# Side chains at the interface of a TodT minibinder

The target was TodT, a response regulator protein from Pseudomonadota. Its site consisted of helices bearing both hydrophobic and charged side chains, bordered by loops.

Target sequence: MSEQALISIVDDDQSFRDSMRRLLKSLGYPVAVFSSAGEFLASPELAATTCLVADVHMPAMTGIDLYKSLTEGGHAIPTILVTAYPDDIVQDLMLSLGVKCYLSKPLEEAHLIRCLRSVFARGTGEPGR

Starting binder sequence: SSEQARKEREIRAELERLKVKLDEKTDERFKGDPNYSPAKVEEYKEIKKEDVRTAAAVLLLLQ

Folding the sequences together gives this model.
């Protein structure tokens, strides 16, 4: 059983969570889904998560608040933000702060796959690179 | 300290400039859009400004 590459999805929209679970499972990733940042932070999956996909705009705690909280707690989880309100200025800022990708909704499958490839790039047999 | 206060002032000033830029871009984006409503544009602006404010908190944390 592979414990690698658990992707956690945090989004208050059930349709998005269901679609994302189906897509990521079809790509071979184990997936956990959460309806809020608080649910994710309180979960046992927090420690096992290797990549986080979080909606930016959620009630109570936004995806950016979540990223801040993870950083404060010492969790260096590669984080992908998705948003229905994209902007180049916000994108540049979030990427400069260590967010791996900033993707717009509706999410294009190819953009997500490219981002995941970047996050899970195991050196292609390139020691020291 | 006065150095920390200076850095916070600089970050705050940059954030205000970014907020102005975001408001201008949002107005341009929705100009003449038939799905446009003033309430929708204001909601969009507040969402984006909140994103910037939260990102600044991350920036200060990483300092």
């Amino acid at each position: 059983m592979s414990e690698q590459a658990l992707i956690s999805i945090v989004d208050d929209d059930q349709s998005f969570r269901d679609s994302m679970r189906r897509l990521l499972k079809s790509l071979g990733y184990p997936v956990a889904v959460f309806s809020s940042a608080g649910e994710f932070l309180a979960s046992p999956e927090l420690a096992a998560t290797t990549c986080l996909v979080a909606d930016v705009h959620m009630p109570a705690m936004t995806g950016i608040d979540l990223y801040k909280s993870l950083t404060e707690g010492g969790h260096a989880i590669p984080t992908i933000l998705v948003t229905a309100y994209p902007d180049d200025i916000v994108q540049d800022l979030m990427l400069s702060l260590g967010v791996k990708c900033y993707l717009s909704k509706p999410l294009e499958e190819a953009h997500l796959i490219r981002c995941l490839r970047s996050v899970f790039a195991r050196g292609t047999g390139e020691p020291g690179r | 300290s006065s150095e920390q206060a200076r850095k916070e002032r600089e970050i705050r000033a940059e954030l205000e400039r970014l907020k102005v830029k975001l408001d201008e871009k949002t107005d341009e984006r929705f100009k003449g859009d038939p799905n446009y409503s003033p309430a929708k544009v204001e909601e969009y602006k507040e969402i984006k400004k909140e994103d910037v404010r939260t990102a600044a908190a991350v920036l200060l944390l990483l300092q």

The 63-residue minibinder laid its second helix across the site, while its first helix met target D87 and I89. Each round compared one edit with the current lead, the best design up to that point. All structures and binding outcomes were predictions from modelled interfaces, not measurements.

## Round 1: T54K

When T54K was introduced into the second helix, predicted binding improved greatly over the starting design. Threonine had rested against target I64 and D65. Lysine kept those contacts, reached target T62 and formed a salt bridge with D65, while binder D51 gained contact with target H57. A long, positive side chain probably suited this spot because it could lie along the isoleucine and still reach the acid. The variant became the current lead.

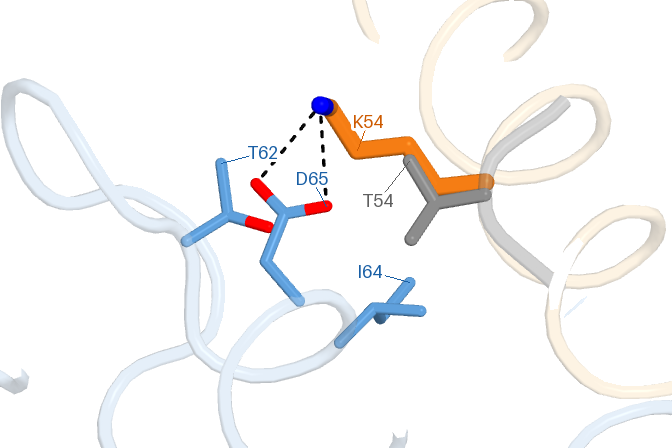
T54K beside target T62, I64 and D65, with the old side chain in gray, the new one in orange and target residues in blue. Only one of the repeated predictions is pictured each time, with dashes for its possible hydrogen bonds; the discussion ignores those that don't recur across predictions.

## Round 2: A55Q

Of the current lead and its A55Q variant, the better predicted binder was the lead, by a wide margin. This alanine in the second helix sat against target L93. With glutamine, the binder could not be placed reliably, so its contacts were unknown. A larger, polar side chain may have fitted poorly against this hydrophobic surface. Alanine stayed.

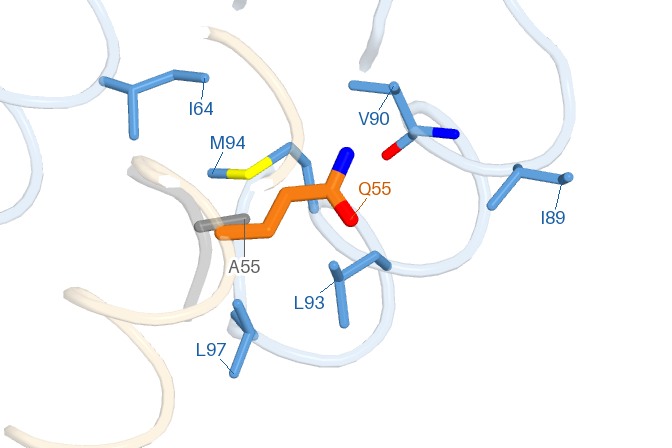
A55Q overlaid on the earlier design's pose, with target I64, I89, V90, L93, M94 and L97.

## Round 3: K48R

For binding to TodT, K48R was predicted to be detrimental. From the second helix, lysine and arginine each touched target D87 and formed a salt bridge with it, but in the variant binder K25 lost its own bridge to that acid. Arginine may have competed with K25 without adding anything. The edit was dropped.

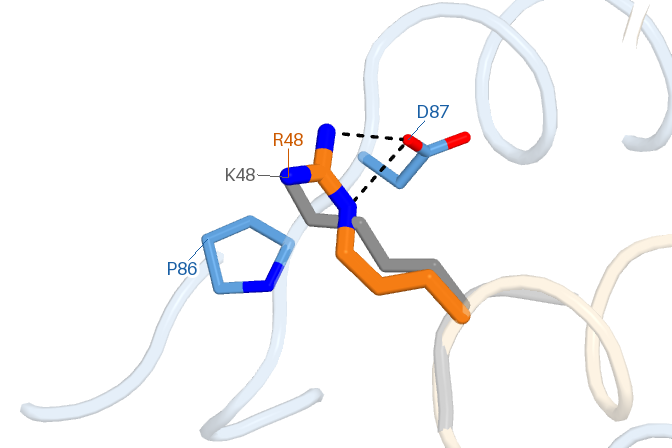
K48R beside target P86 and D87.

## Round 4: Y44R

The Y44R variant was predicted to bind far less tightly than the current lead. Tyrosine, in the second helix, had lain against target Y85, whereas arginine found no lasting partner. A new salt bridge between binder K25 and target D88 apparently could not make up for the lost aromatic packing. Tyrosine was retained.

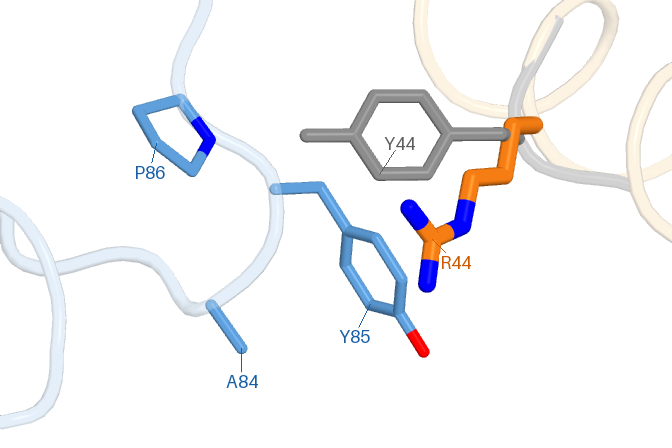
Y44R with target A84, Y85 and P86.

## Round 5: D51H

With D51H in the second helix, predicted binding weakened. Aspartate had hydrogen-bonded to target H57 and nestled among H57, I64 and V90. Histidine kept target I64 and reached target V56, but lost the others. The small carboxylate was probably the better partner for the target's histidine, and the lead kept it.

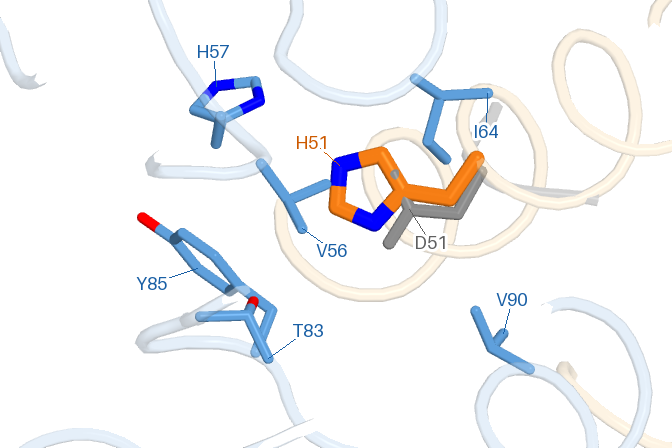
D51H among target V56, H57, I64, T83, Y85 and V90.

## Round 6: Y36M

Between the current lead and the Y36M variant, the better predicted binder was the variant. Neither residue at this binder loop position made a stable contact with TodT. Elsewhere, binder K48 traded its salt bridge with target D87 for contact with target Y85 and a hydrogen bond to that residue's backbone. The benefit may have been indirect, though the contacts did not establish its cause. Y36M was carried forward.

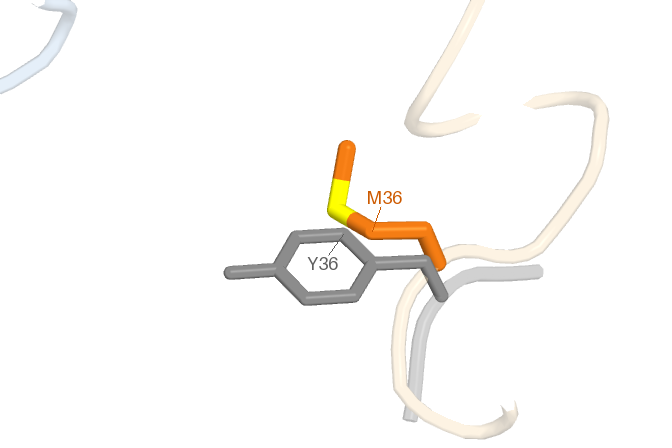
Y36M, with no target residue near enough to be drawn.

## Round 7: K48V

For predicted binding, K48V was beneficial. Valine gave up lysine's contact and backbone hydrogen bond with target Y85 but stayed against target D87. In the first helix, binder L18 gained target L93, while binder L22 lost target I89. The shorter, uncharged side chain may have let the helices settle more favorably, even at the cost of a hydrogen bond. K48V joined the lead.

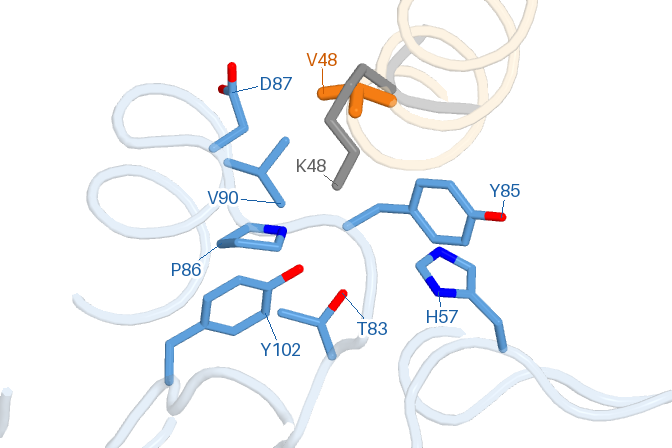
K48V with target H57, T83, Y85, P86, D87, V90 and Y102.

## Round 8: L59K

The L59K variant was predicted to bind about as tightly as the current lead. Near the end of the second helix, lysine touched target L97 as leucine had, perhaps through its hydrocarbon stem. Binder L18 lost target I89 and L93, while binder L22 regained I89. The lead was unchanged.

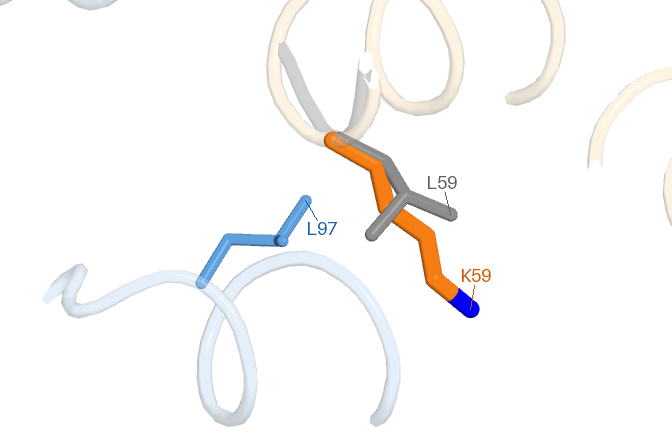
L59K beside target L97.

## Round 9: V48N

When V48N was introduced, predicted binding stayed about the same. Asparagine touched target V90 where valine had touched target D87. Binder D51 lost V90, binder L18 lost target I89 and L93, and binder L22 picked up I89. Position 48 thus seemed not to require a hydrophobic side chain. Valine remained.

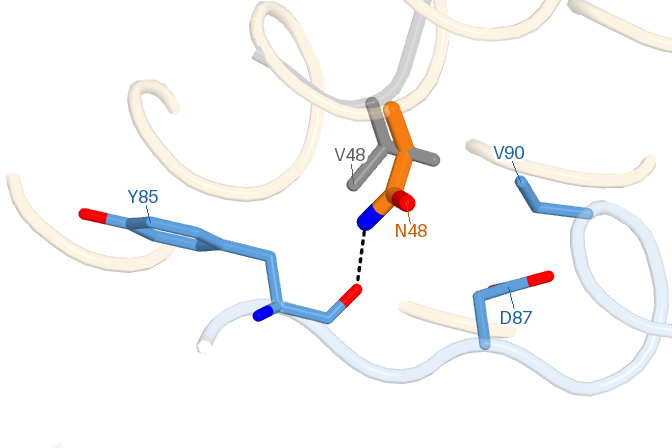
V48N with target Y85, D87 and V90.

## Round 10: L18V

Of the current lead and the L18V variant, neither was clearly the better predicted binder. Leucine in the first helix had reached target I89 and L93, whereas valine only grazed I89. Binder L22 came into contact with I89, which may have compensated. The edit was not kept.

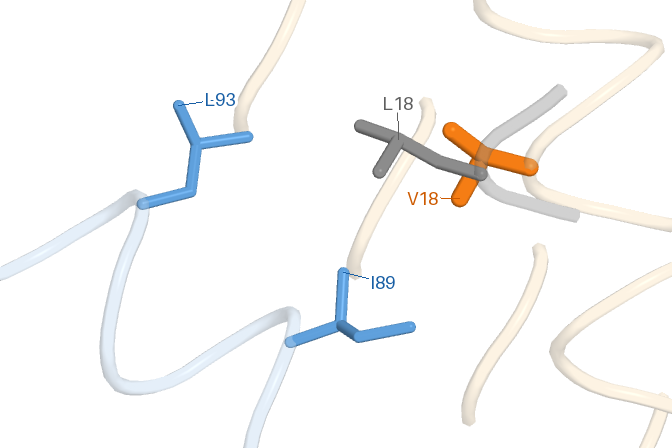
L18V near target I89 and L93.

## Round 11: A57G

For binding to TodT, A57G was predicted to be neutral. Alanine in the second helix had leaned on target K68, and glycine hardly reached it. The methyl group apparently contributed little, and glycine's usual tendency to loosen helices brought no evident penalty. The lead kept alanine.

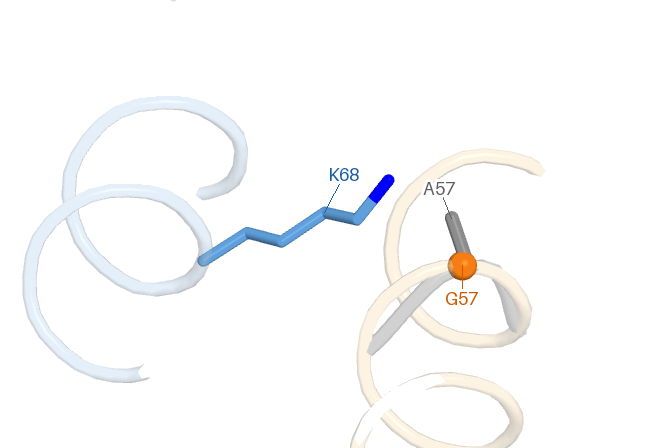
A57G beside target K68.

## Round 12: K54Y

The modelled complex with the K54Y variant was far weaker than that with the current lead. Tyrosine kept contact with target I64, lost target T62, and replaced the salt bridge to target D65 with a hydrogen bond. Binder D51 also lost its packing against target H57 and I64, and binder L18 lost target L93. Binder L22 gained target I89 and binder K25 bridged to target D87, but these did not offset the losses. Together with round 1, this suggested that position 54 benefited from charge and flexibility more than size. Lysine stayed.

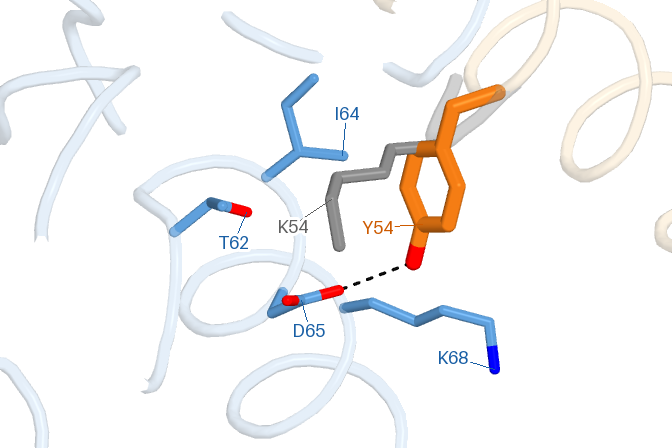
K54Y with target T62, I64, D65 and K68.

## Round 13: V58I

With V58I in the second helix, predicted binding was essentially unchanged. Isoleucine kept valine's contacts with target K68 and L97 but not with target Y67, and binder L62 lost contact with L97. The extra carbon seemed to be tolerated without being useful, and valine remained.

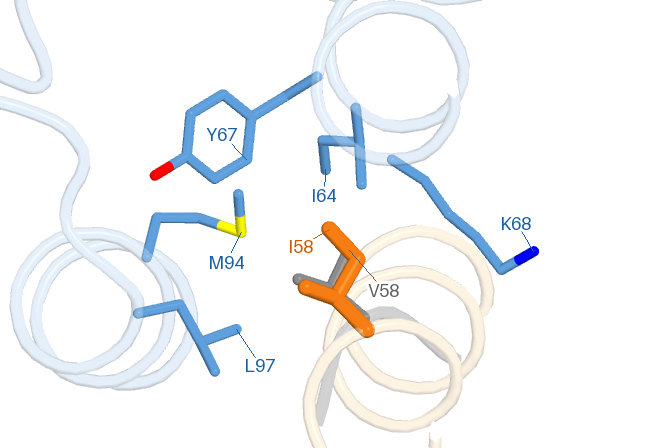
V58I among target I64, Y67, K68, M94 and L97.

## Round 14: L18Y

Between the current lead and the L18Y variant, the better predicted binder was the lead. Tyrosine kept target I89 but lost target L93, and binder K21 lost its contact with I89. Valine at this position had also lost L93 without a penalty, so the ring's bulk or its hydroxyl was a likelier cause. The edit was set aside.

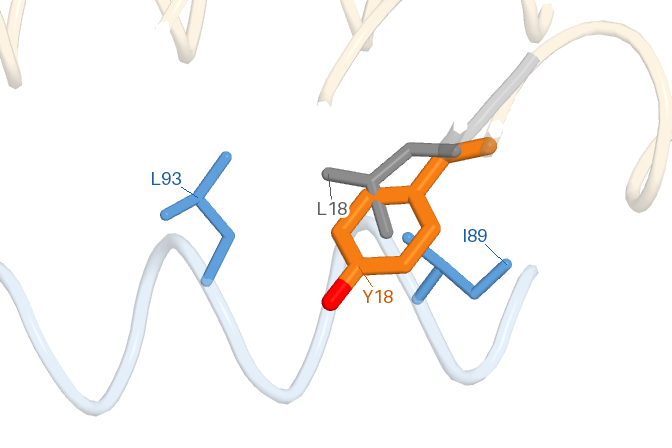
L18Y near target I89 and L93.

## Round 15: L18F

For predicted binding, L18F was detrimental. Phenylalanine likewise kept target I89 and lost target L93, although binder K25 gained a salt bridge with target D87. Since this ring had no hydroxyl, aromatic bulk or shape was the more plausible problem for both variants. Leucine stayed.

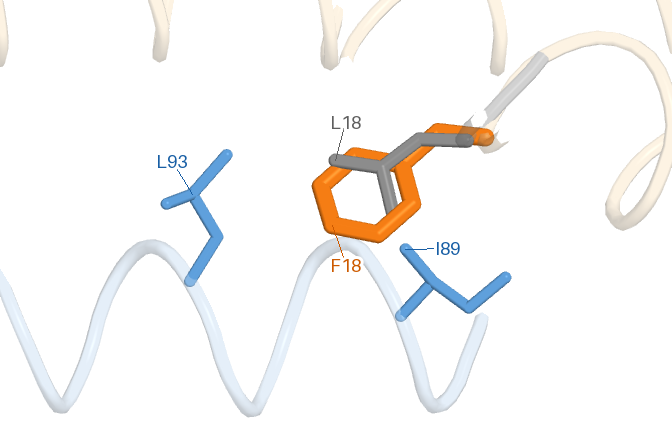
L18F near target I89 and L93.

## Round 16: K21L

The K21L variant was expected to bind about as tightly as the current lead. Either side chain lay against target I89 from the first helix, suggesting that this contact needed hydrocarbon surface more than charge. Binder L22 gained I89, while binder L18 lost target L93. The lead kept lysine.

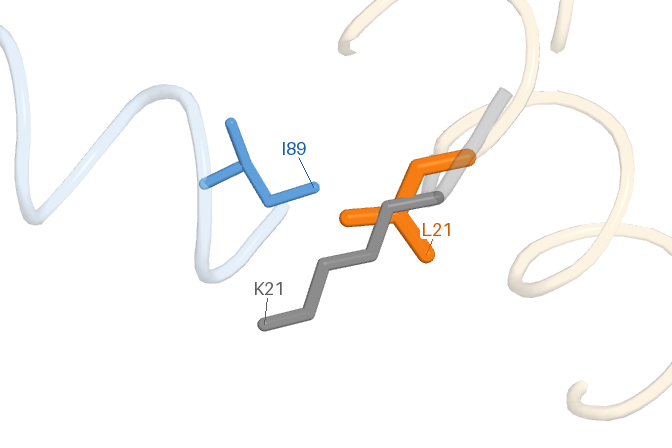
K21L beside target I89.

## Round 17: V48Y

When V48Y was introduced, predicted binding held roughly level. Tyrosine kept target D87, added target Y85 and hydrogen-bonded to the backbone of target P86, but binder Y44 lost its own bond to that backbone. Binder L22 replaced binder L18 against target I89, and binder K25 gained a salt bridge with D87. The gains and losses may have cancelled, and valine stayed.

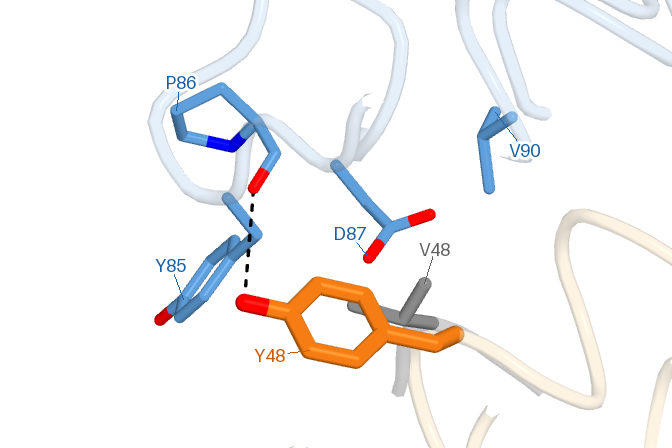
V48Y with target Y85, P86, D87 and V90.

## Round 18: V52I

Of the current lead and the V52I variant, the lead was by far the better predicted binder. Valine in the second helix had only brushed target V90 and L93, yet isoleucine left no trustworthy model of the complex. There may have been no room for another carbon, though the contacts could not confirm this. Valine was retained.

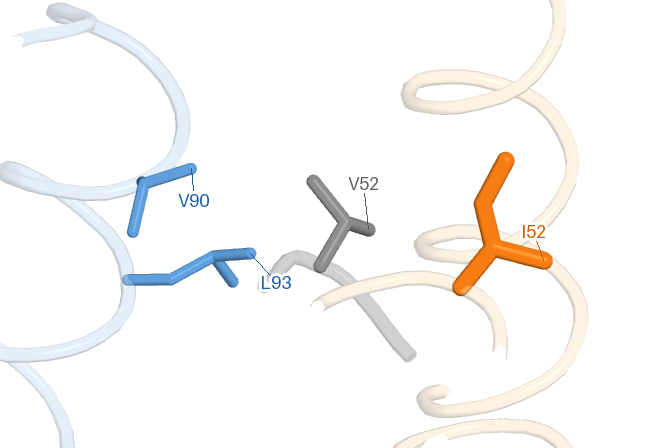
V52I overlaid on the earlier design's pose, with target V90 and L93.

## Round 19: L22V

For binding to TodT, L22V was predicted to be beneficial. In the current lead, this leucine in the first helix rested on target D87, whereas valine only skimmed target I89. Withdrawing a hydrophobic group from beside an acid may have helped, but the contacts gave no clear explanation. The edit was kept.

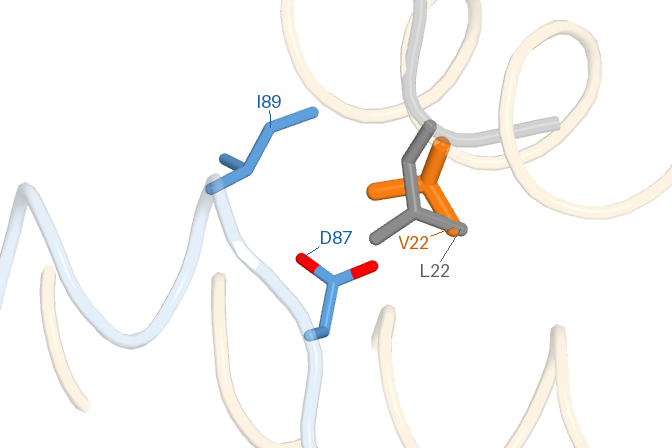
L22V with target D87 and I89.

## The final design and what TodT favored

The best design combined T54K, Y36M, K48V and L22V. It was predicted to bind far better than the start, and its interface was modelled with confidence.

Final binder sequence: SSEQARKEREIRAELERLKVKVDEKTDERFKGDPNMSPAKVEEYKEIVKEDVRKAAAVLLLLQ

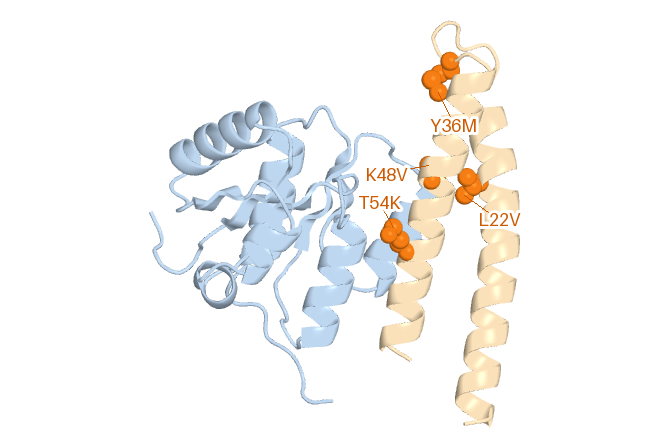
The final complex, with TodT in pale blue, the binder in pale orange and the side chains that differ from the start as orange spheres.

The predictions favored an interface carried by the binder's second helix: an aromatic Y44 against target Y85, an acidic D51 hydrogen-bonded to target H57, and a long, positive K54 paired with target D65. They also favored keeping binder V52 and A55 compact where that helix faced target V90 and L93.

At binder position 48, uncharged valine, asparagine and tyrosine fared alike, while lysine and arginine were less favored. In the first helix, near target I89, the predictions preferred leucine or valine at position 18 and valine at 22. Methionine was favored at loop position 36 despite making no lasting contact. Binder positions 21, 57, 58 and 59 each tolerated the one alternative tried.

The changes to avoid, according to the predictions, were aromatic rings at binder positions 18 and 54, arginine at 44 or 48, histidine at 51, and the larger isoleucine and glutamine at 52 and 55, respectively.